The target is chitinase-3-like protein 1 from Spiruromorpha: MHFHFKGEGKFLPENIPNGLCTHILYAFAKVDELGDSKPFEWNDEDTEWSKGMYSAVTKLRETNPGLKVLLSYGGYNFGSAIFTGIAKSAQKTERFIKSAIAFLRKNNFDGFDLDWEYPVGVAEEHAKLVEAMKTAFVEEAKTSGKQRLLLTAAVSAGKGTIDGSYNV

The starting binder is a nanobody, numbered sequentially like the target: EVQLAESGGGLVEPGGSLRLSCAASGRISNFDIMGWGRQAPGKQRELVATIFRNGLAVYVDSVKGRFTISRDNAKNTVYLQMNSLKPEDTAVYYCNAAKKSPDGGGKVSWGQGTQVTVSS

Computed backbone of the complex, before any changes:
Amino acid sequence: MHFHFKGEGKFLPENIPNGLCTHILYAFAKVDELGDSKPFEWNDEDTEWSKGMYSAVTKLRETNPGLKVLLSYGGYNFGSAIFTGIAKSAQKTERFIKSAIAFLRKNNFDGFDLDWEYPVGVAEEHAKLVEAMKTAFVEEAKTSGKQRLLLTAAVSAGKGTIDGSYNV
Amino acid sequence: EVQLAESGGGLVEPGGSLRLSCAASGRISNFDIMGWGRQAPGKQRELVATIFRNGLAVYVDSVKGRFTISRDNAKNTVYLQMNSLKPEDTAVYYCNAAKKSPDGGGKVSWGQGTQVTVSS
């Protein structure tokens, strides 16, 4: 079971079924034209005097064993142009993946949700980006010794989760 | 420009309870986050609890399970229920509220603080 939870509070924390929810997709993070990850809202990351929303959502794991919390990049309003530019450049793809991994680990997320709306006319570039991300997440787990970051995205055969358990 | 006024502090024995209140001069529904911090004598200020517009709350590890933050938008008030108090909880407790500033960052307002002393 997956929950899409937005920072504006469309879903309340008490609405998440204990023991029944396996994944939360928290929306959103942004990415700039160079491939660098950014918080979506000013209050997503922690400050000196307050915890941010990223911390608040990820701490739900403390009362919900087995819950995975993924950070969703993109959405309808973000659109496709920046993702297209990243996916068409090997340099930007590499930078994006490195920045995304660091951002996810800094903010204690379990994975990445690619919400690219929509890769029209660039299905090959979308698939290549997804495969590059899968490969990089596997390698990062080996290097860090941490559990591999999960990846969800739409695939060419339809909508769905493309994350799988990989033997490393 | 919101003014925040804390109350409910005092002297309490270890194991006791206190409920702090933070009354706001304006609508707290206008703020993205509200929270509590504290400063013990000779120590740096530290976070205690944060509550978001949607009711989600986050606590620092040292108070988790003992403290509960809540808000009442109709009364323009944020509360901190403190149970199982320990001497190390002794501090001045400050309420804060923050919202997005016009330049895209955060603008935070603080109250004047209320003293909590946990002593046998």
């Amino acid at each position: 079971m997956h929950f899409h939870f937005k920072g504006e509070g469309k879903f309340l924390p008490e609405n998440i079924p204990n023991g029944l929810c396996t994944h939360i997709l928290y929306a959103f993070a942004k990415v700039d034209e160079l491939g660098d990850s950014k918080p979506f809202e000013w209050n997503d990351e922690d400050t000196e005097w307050s915890k941010g929303m990223y911390s608040a959502v990820t701490k739900l794991r403390e009362t919900n064993p087995g819950l995975k919390v993924l950070l969703s990049y993109g959405g309808y309003n973000f659109g496709s142009a920046i993702f297209t530019g990243i996916a068409k450049s090997a340099q930007k793809t590499e930078r994006f993946i490195k920045s995304a991994i660091a951002f996810l680990r800094k903010n204690n997320f379990d994975g990445f949700d690619l919400d690219w709306e929509y890769p029209v006319g660039v299905a090959e570039e979308h698939a290549k980006l997804v495969e590059a991300m899968k490969t990089a997440f596997v390698e990062e787990a080996k290097t860090s010794g941490k559990q591999r970051l999960l990846l969800t995205a739409a695939v060419s055969a339809g909508k769905g989760t493309i994350d799988g358990s990989y033997n490393v | 420009e919101v003014q925040l006024a804390e109350s409910g502090g005092g002297l309490v024995e270890p194991g006791g309870s206190l409920r702090l209140s933070c009354a706001a001069s304006g609508r707290i529904s206008n703020f993205d986050i509200m929270g509590w911090g504290r400063q013990a004598p000779g120590k740096q200020r530290e976070l205690v609890a944060t509550i978001f517009r949607n009711g989600l709350a986050v606590y620092v590890d040292s108070v988790k399970g003992r403290f509960t933050i809540s808000r009442d938008n109709a009364k323009n008030t944020v509360y901190l229920q403190m149970n199982s108090l320990k001497p190390e909880d002794t501090a001045v407790y400050y309420c804060n509220a923050a919202k997005k500033s016009p330049d895209g960052g955060g603008k935070v307002s603080w109250g004047q603080g209320t003293q909590v002393t946990v002593s046998s």

All structures and binding effects here are computed estimates, untested by experiment.

Problem: What does changing the binder's Y to S at position 59, in CDR2, do?

Solution: It is predicted to strengthen binding. Both side chains only graze target K59, so contacts do not explain the gain. This variant becomes the template, the best design so far.

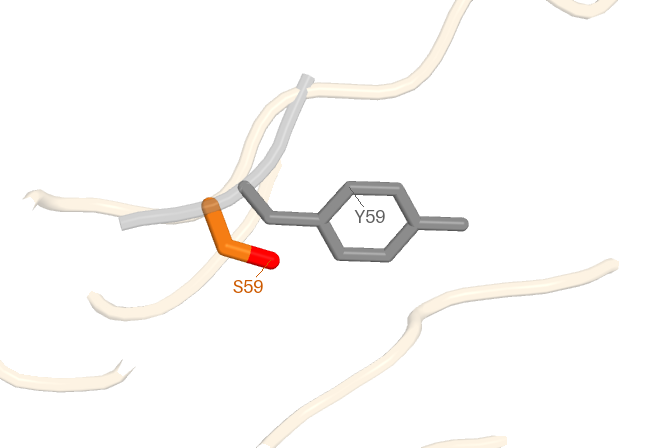
Y to S at position 59, with no target residue near enough to draw; close-ups show old side chains gray, new ones orange and target residues blue. Each close-up shows one of several predicted models, with close polar atoms joined by dashes; only those that persist from model to model count as bonds in the text.

Problem: How does G to T at CDR2 position 55 fare?

Solution: The prediction is essentially unchanged, and the template stays. Glycine brushes target P13, threonine finds no steady partner, and binder I33 and A98 lose contact with target W49.

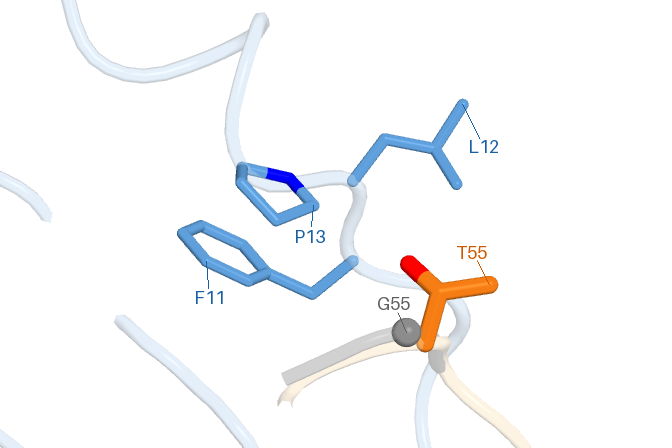
G to T at position 55, beside target F11, L12 and P13.

Problem: What about D to N at CDR1 position 32, with F to Y at CDR2 position 52?

Solution: They come out level in the prediction and are not kept. N32 still touches target W42 but hydrogen-bonds to target E8 instead. Y52 preserves the ring's packing and adds hydrogen bonds to the target backbone at K51 and M53, without net benefit.

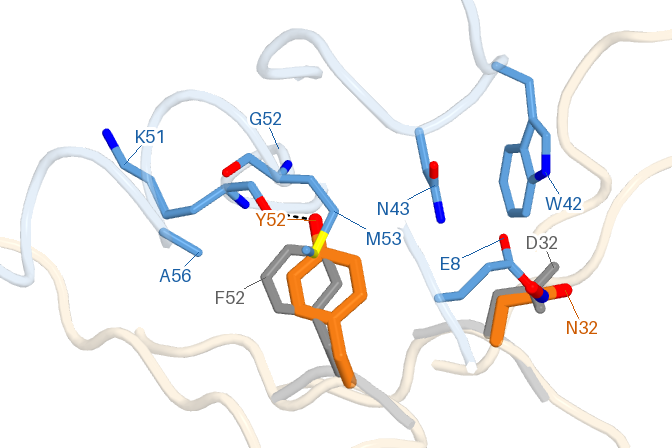
D to N at position 32 and F to Y at 52, near target E8, W42, K51 and M53.

Problem: What follows from I to E at CDR1 position 33, with S to Y at position 59?

Solution: A large predicted loss follows, with no reliable pose. Binder I33 lies against target W42, N43, W49 and S50. Since Y59 merely restores the starting residue, glutamate is the likely cause, perhaps because burying charge beside tryptophans is costly.

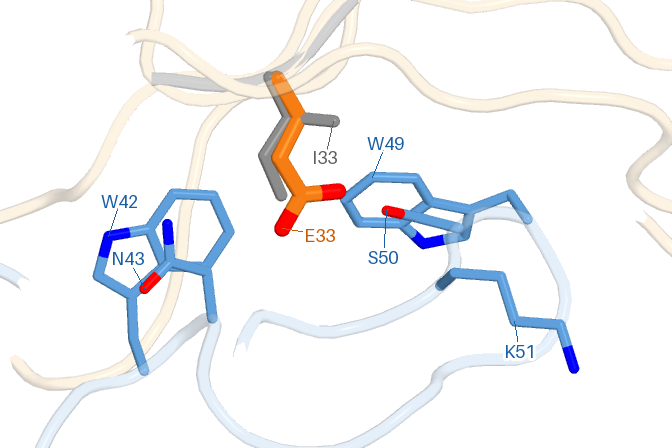
I to E at position 33, overlaid on the earlier pose near target W42, N43 and W49.

Problem: How do N to L at CDR2 position 54 and G to Y at CDR3 position 106 compare with the template?

Solution: They tie with it in the prediction and are set aside. L54 still touches target L12 but cannot make asparagine's hydrogen bond to the target's F11 backbone. Y106 rests on target W42 and W49, where glycine only skims W42. These changes may cancel.

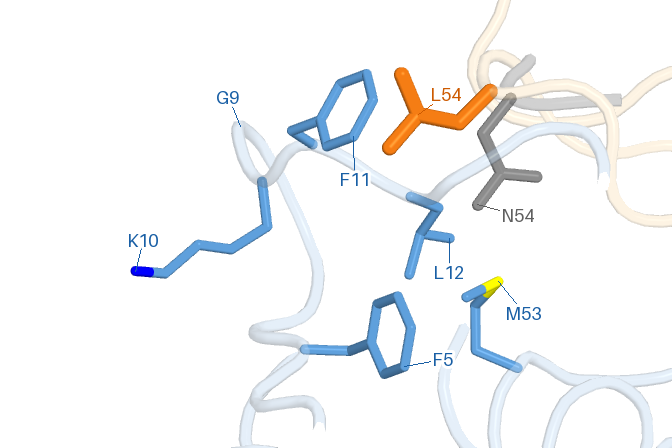
N to L at position 54, near target F11 and L12.

Problem: Suppose L to I at CDR2 position 56 accompanies K to S at CDR3 position 100?

Solution: This is expected to hurt. Binder L56 meets target P13, M53 and A56, whereas isoleucine, branching nearer the backbone, meets only target L12. Short S100 largely gives up lysine's contact with target W42. Either could contribute.

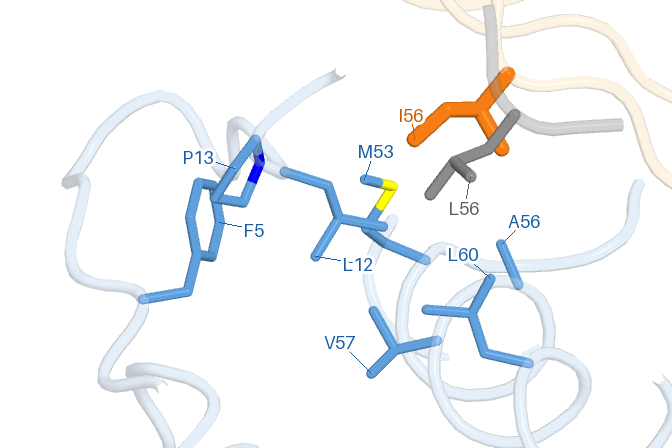
L to I at position 56, among target L12, P13, M53 and A56.

Problem: And S to L at position 59, with K to M at position 100?

Solution: The pair is predicted to weaken binding greatly. L59 gains a backbone hydrogen bond to target K59, and M100 touches target E41 as well as W42. However, binder D32 loses its hold on W42, and binder I33 leaves target S50, which may outweigh those additions.

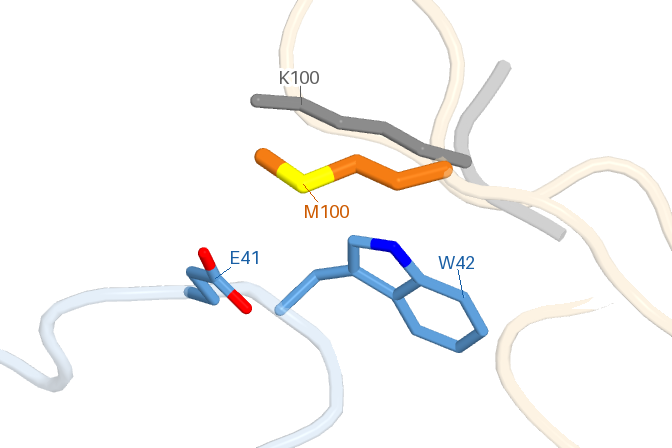
K to M at position 100, beside target E41 and W42.

Problem: What comes of I to Q at position 33, with R to S at CDR2 position 53?

Solution: The variant comes out ahead in the prediction and becomes the template. Q33 stays against target W42, and its neutral amide hydrogen-bonds to target N43 and S50, which isoleucine can only touch. Neither residue at binder position 53 has a steady contact, so glutamine is the plausible, though unproven, contributor.

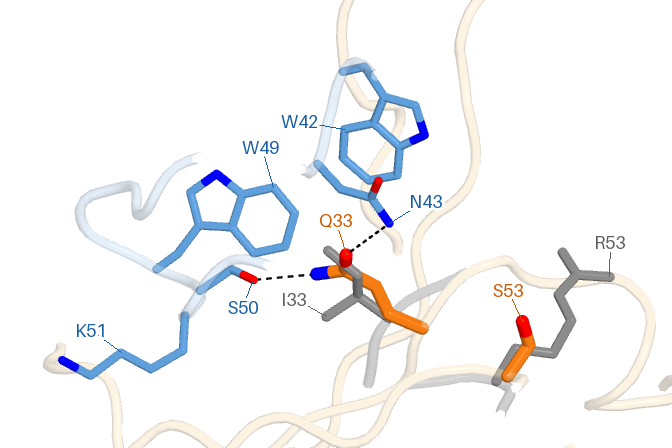
I to Q at position 33 and R to S at 53, with target W42, N43 and S50.

Problem: What is the effect of N to Q at position 54 and G to V at CDR3 position 105?

Solution: Predicted affinity holds steady, so the template stands. Binder N54 now only brushes target M53, while the longer Q54 packs against target G9, L12 and M53. V105 loses glycine's faint contact with target W42.

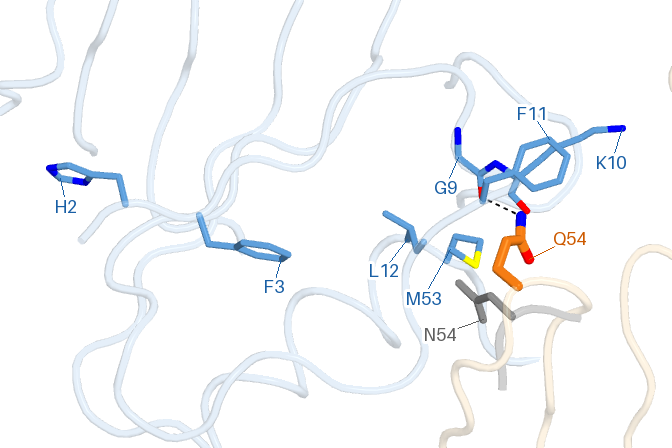
N to Q at position 54, near target G9, L12 and M53.

Problem: What if D to E at position 32 joins L to I at position 56?

Solution: They are expected to reduce affinity. E32 keeps aspartate's hydrogen bond and packing with target W42, but I56 trades target A56 and L60 for M53. Binder F52 also leaves target A56, and binder D61 approaches the like-charged target E62. A poorer fit on the helix may be responsible.

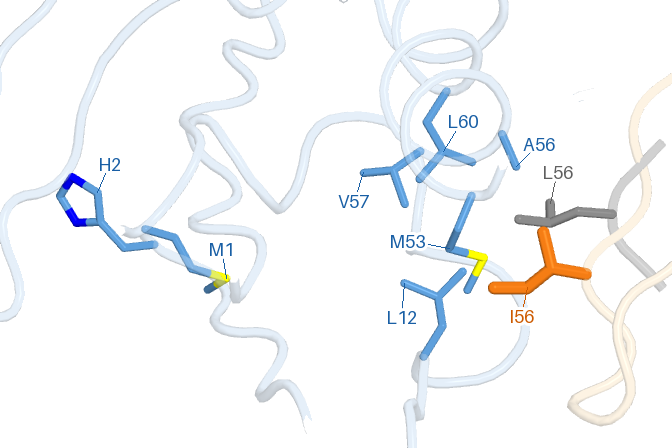
L to I at position 56, near target M53, A56 and L60.

Problem: How do Q to M at position 33 and G to W at position 106 perform?

Solution: They fall far behind in the prediction, yielding no dependable pose. Methionine cannot replace glutamine's hydrogen bonds to target N43 and S50, and tryptophan may crowd target W42. Isoleucine is tolerated at 33, so lost polarity alone seems insufficient.

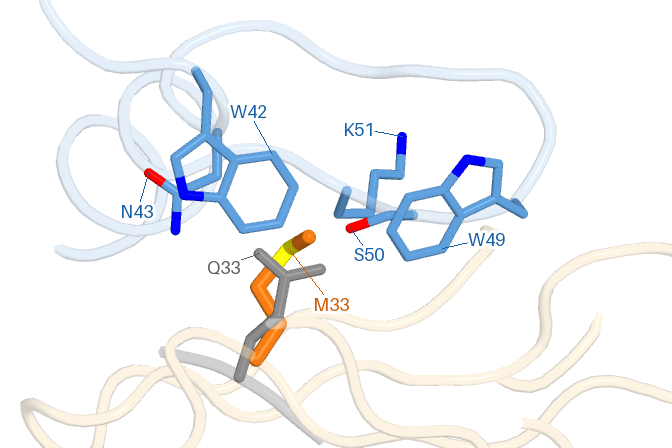
Q to M at position 33, overlaid on the earlier pose near target W42, N43 and S50.

Problem: What about Q to E at position 33, with T to N at CDR2 position 50?

Solution: Binding is predicted to weaken sharply, and the pose becomes uncertain. Glutamate has glutamine's shape but carries a charge and lacks its hydrogen-bond donor, perhaps unsuitable beside target N43 and S50. Replacing binder T50 also risks its hydrogen bond to the target's K51 backbone.

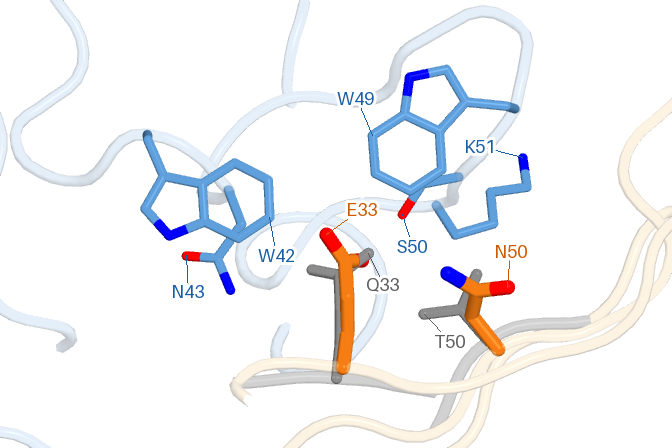
Q to E at position 33 and T to N at 50, overlaid on the earlier pose near target N43, S50 and K51.

Problem: What happens with G to T at position 55 and G to P at position 106?

Solution: This is a predicted gain, and the new template. T55 hydrogen-bonds to the target backbone at P13 and E14, where glycine has no steady contact. P106 nestles against target W42 and W49 and may stiffen CDR3, while binder K100 gains a salt bridge to target E41. Threonine alone was neutral earlier, so any benefit from it seems to depend on the other substitutions.

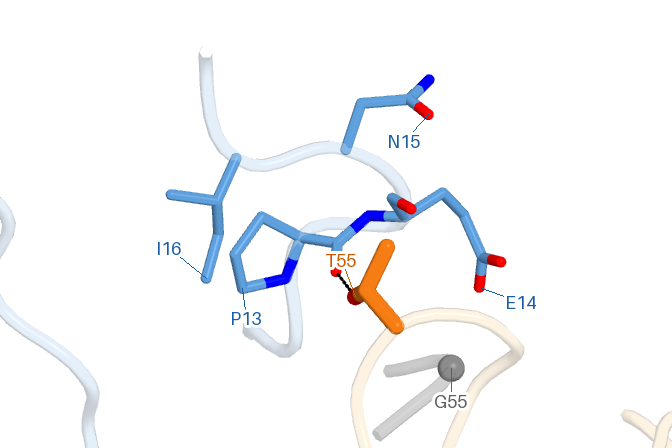
G to T at position 55, with the old binder overlaid on the new pose near target P13 and E14.

Problem: How do K to Q at position 100 and V to Q at CDR3 position 108 fare?

Solution: They come out behind in the prediction. Q100 still touches target W42 but exchanges the salt bridge with target E41 for a hydrogen bond to target K10. Q108, like valine, contacts target W49. The lost charge pair may matter, although binder R71 forms another with target E14.

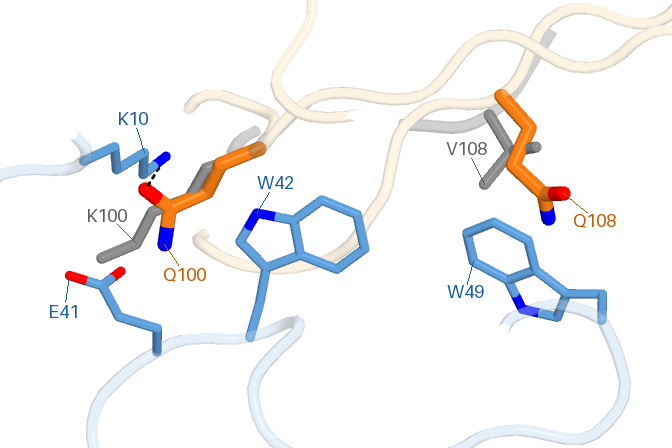
K to Q at position 100 and V to Q at 108, with target K10, E41, W42 and W49.

Problem: What results from T to E at position 55, with V to Y at CDR2 position 58?

Solution: The result is a predicted loss. E55 gives up threonine's backbone hydrogen bonds and sits near target E14, probably repelling it. Y58 keeps valine's contacts with target K51, S55, A56 and K59, but binder T50 shifts from target K51 to S50.

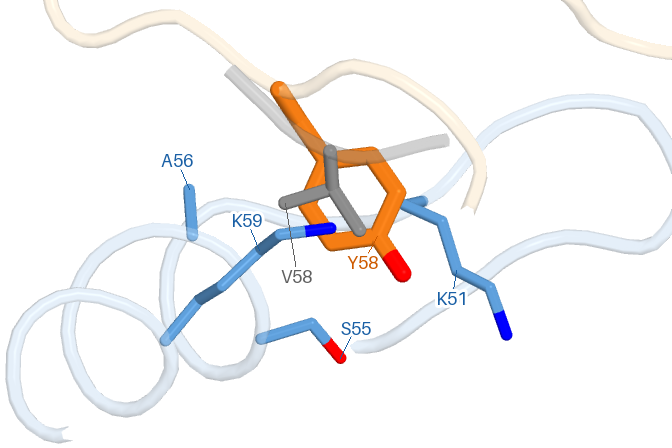
V to Y at position 58, against target K51, S55, A56 and K59.

Problem: On the current template, what do D to E at position 32 and L to I at position 56 do?

Solution: They are again expected to hurt. E32 keeps its hold on target W42, but I56 reaches only target L12 and M53, where leucine covers M53, A56, V57 and L60. Binder K100 also loses its salt bridge. Isoleucine probably fits this hydrophobic patch less well, though it is never tried alone.

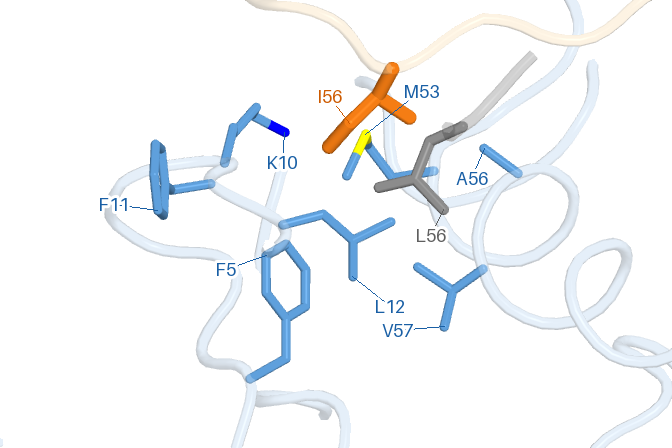
L to I at position 56, near target L12, M53, A56 and V57.

Problem: What about T to H at position 50, with A to R at CDR2 position 57?

Solution: Together they are expected to reduce affinity substantially. R57 forms a salt bridge with target E14, where alanine only skims the target helix. But the bulkier H50 touches target S50 and loses threonine's hydrogen bond to the target's K51 backbone. Binder L47, T55 and L56 also lose contacts, suggesting a wider disturbance.

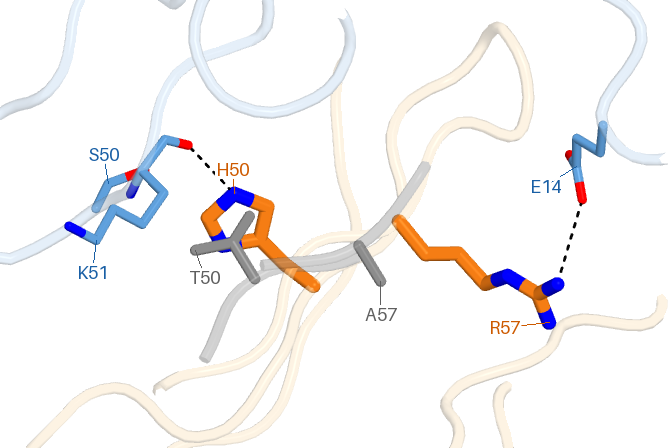
T to H at position 50 and A to R at 57, with target E14, S50 and K51.

The best design comes out far ahead of the start in the prediction, with a confidently modeled interface. It carries Y to S at position 59, I to Q at 33, R to S at 53, G to T at 55 and G to P at 106.

Its sequence is: EVQLAESGGGLVEPGGSLRLSCAASGRISNFDQMGWGRQAPGKQRELVATIFSNTLAVSVDSVKGRFTISRDNAKNTVYLQMNSLKPEDTAVYYCNAAKKSPDGGPKVSWGQGTQVTVSS

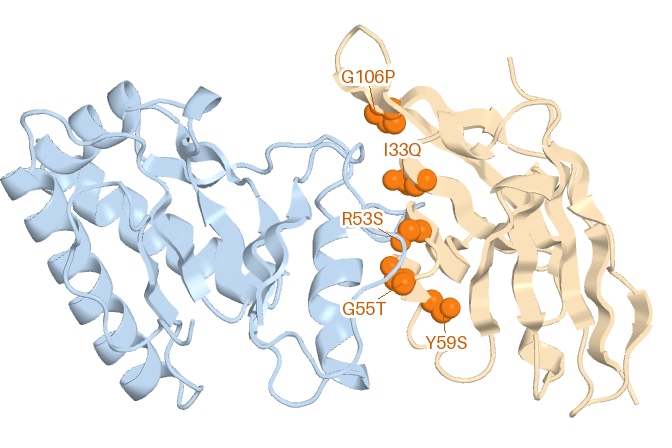
The final complex, with the target pale blue, the binder pale orange and substituted side chains as orange spheres.

The predictions favor a binder that covers target W42 and W49, using D32, A98, P106 and V108, with K100 also pairing with target E41. They favor neutral hydrogen-bonding side chains at three binder positions: Q33 for target N43 and S50, T50 for the target's K51 backbone, and T55 for its P13 and E14 backbone. Hydrophobic F52, L56 and V58 cover the target helix, binder K64 pairs with target E62, and serine suits binder position 59.

The predictions argue against glutamate at binder position 33. More tentatively, since these substitutions come in pairs, they disfavor glutamate at 55, isoleucine at 56, the combination of M33 and W106, and replacing T50 or K100.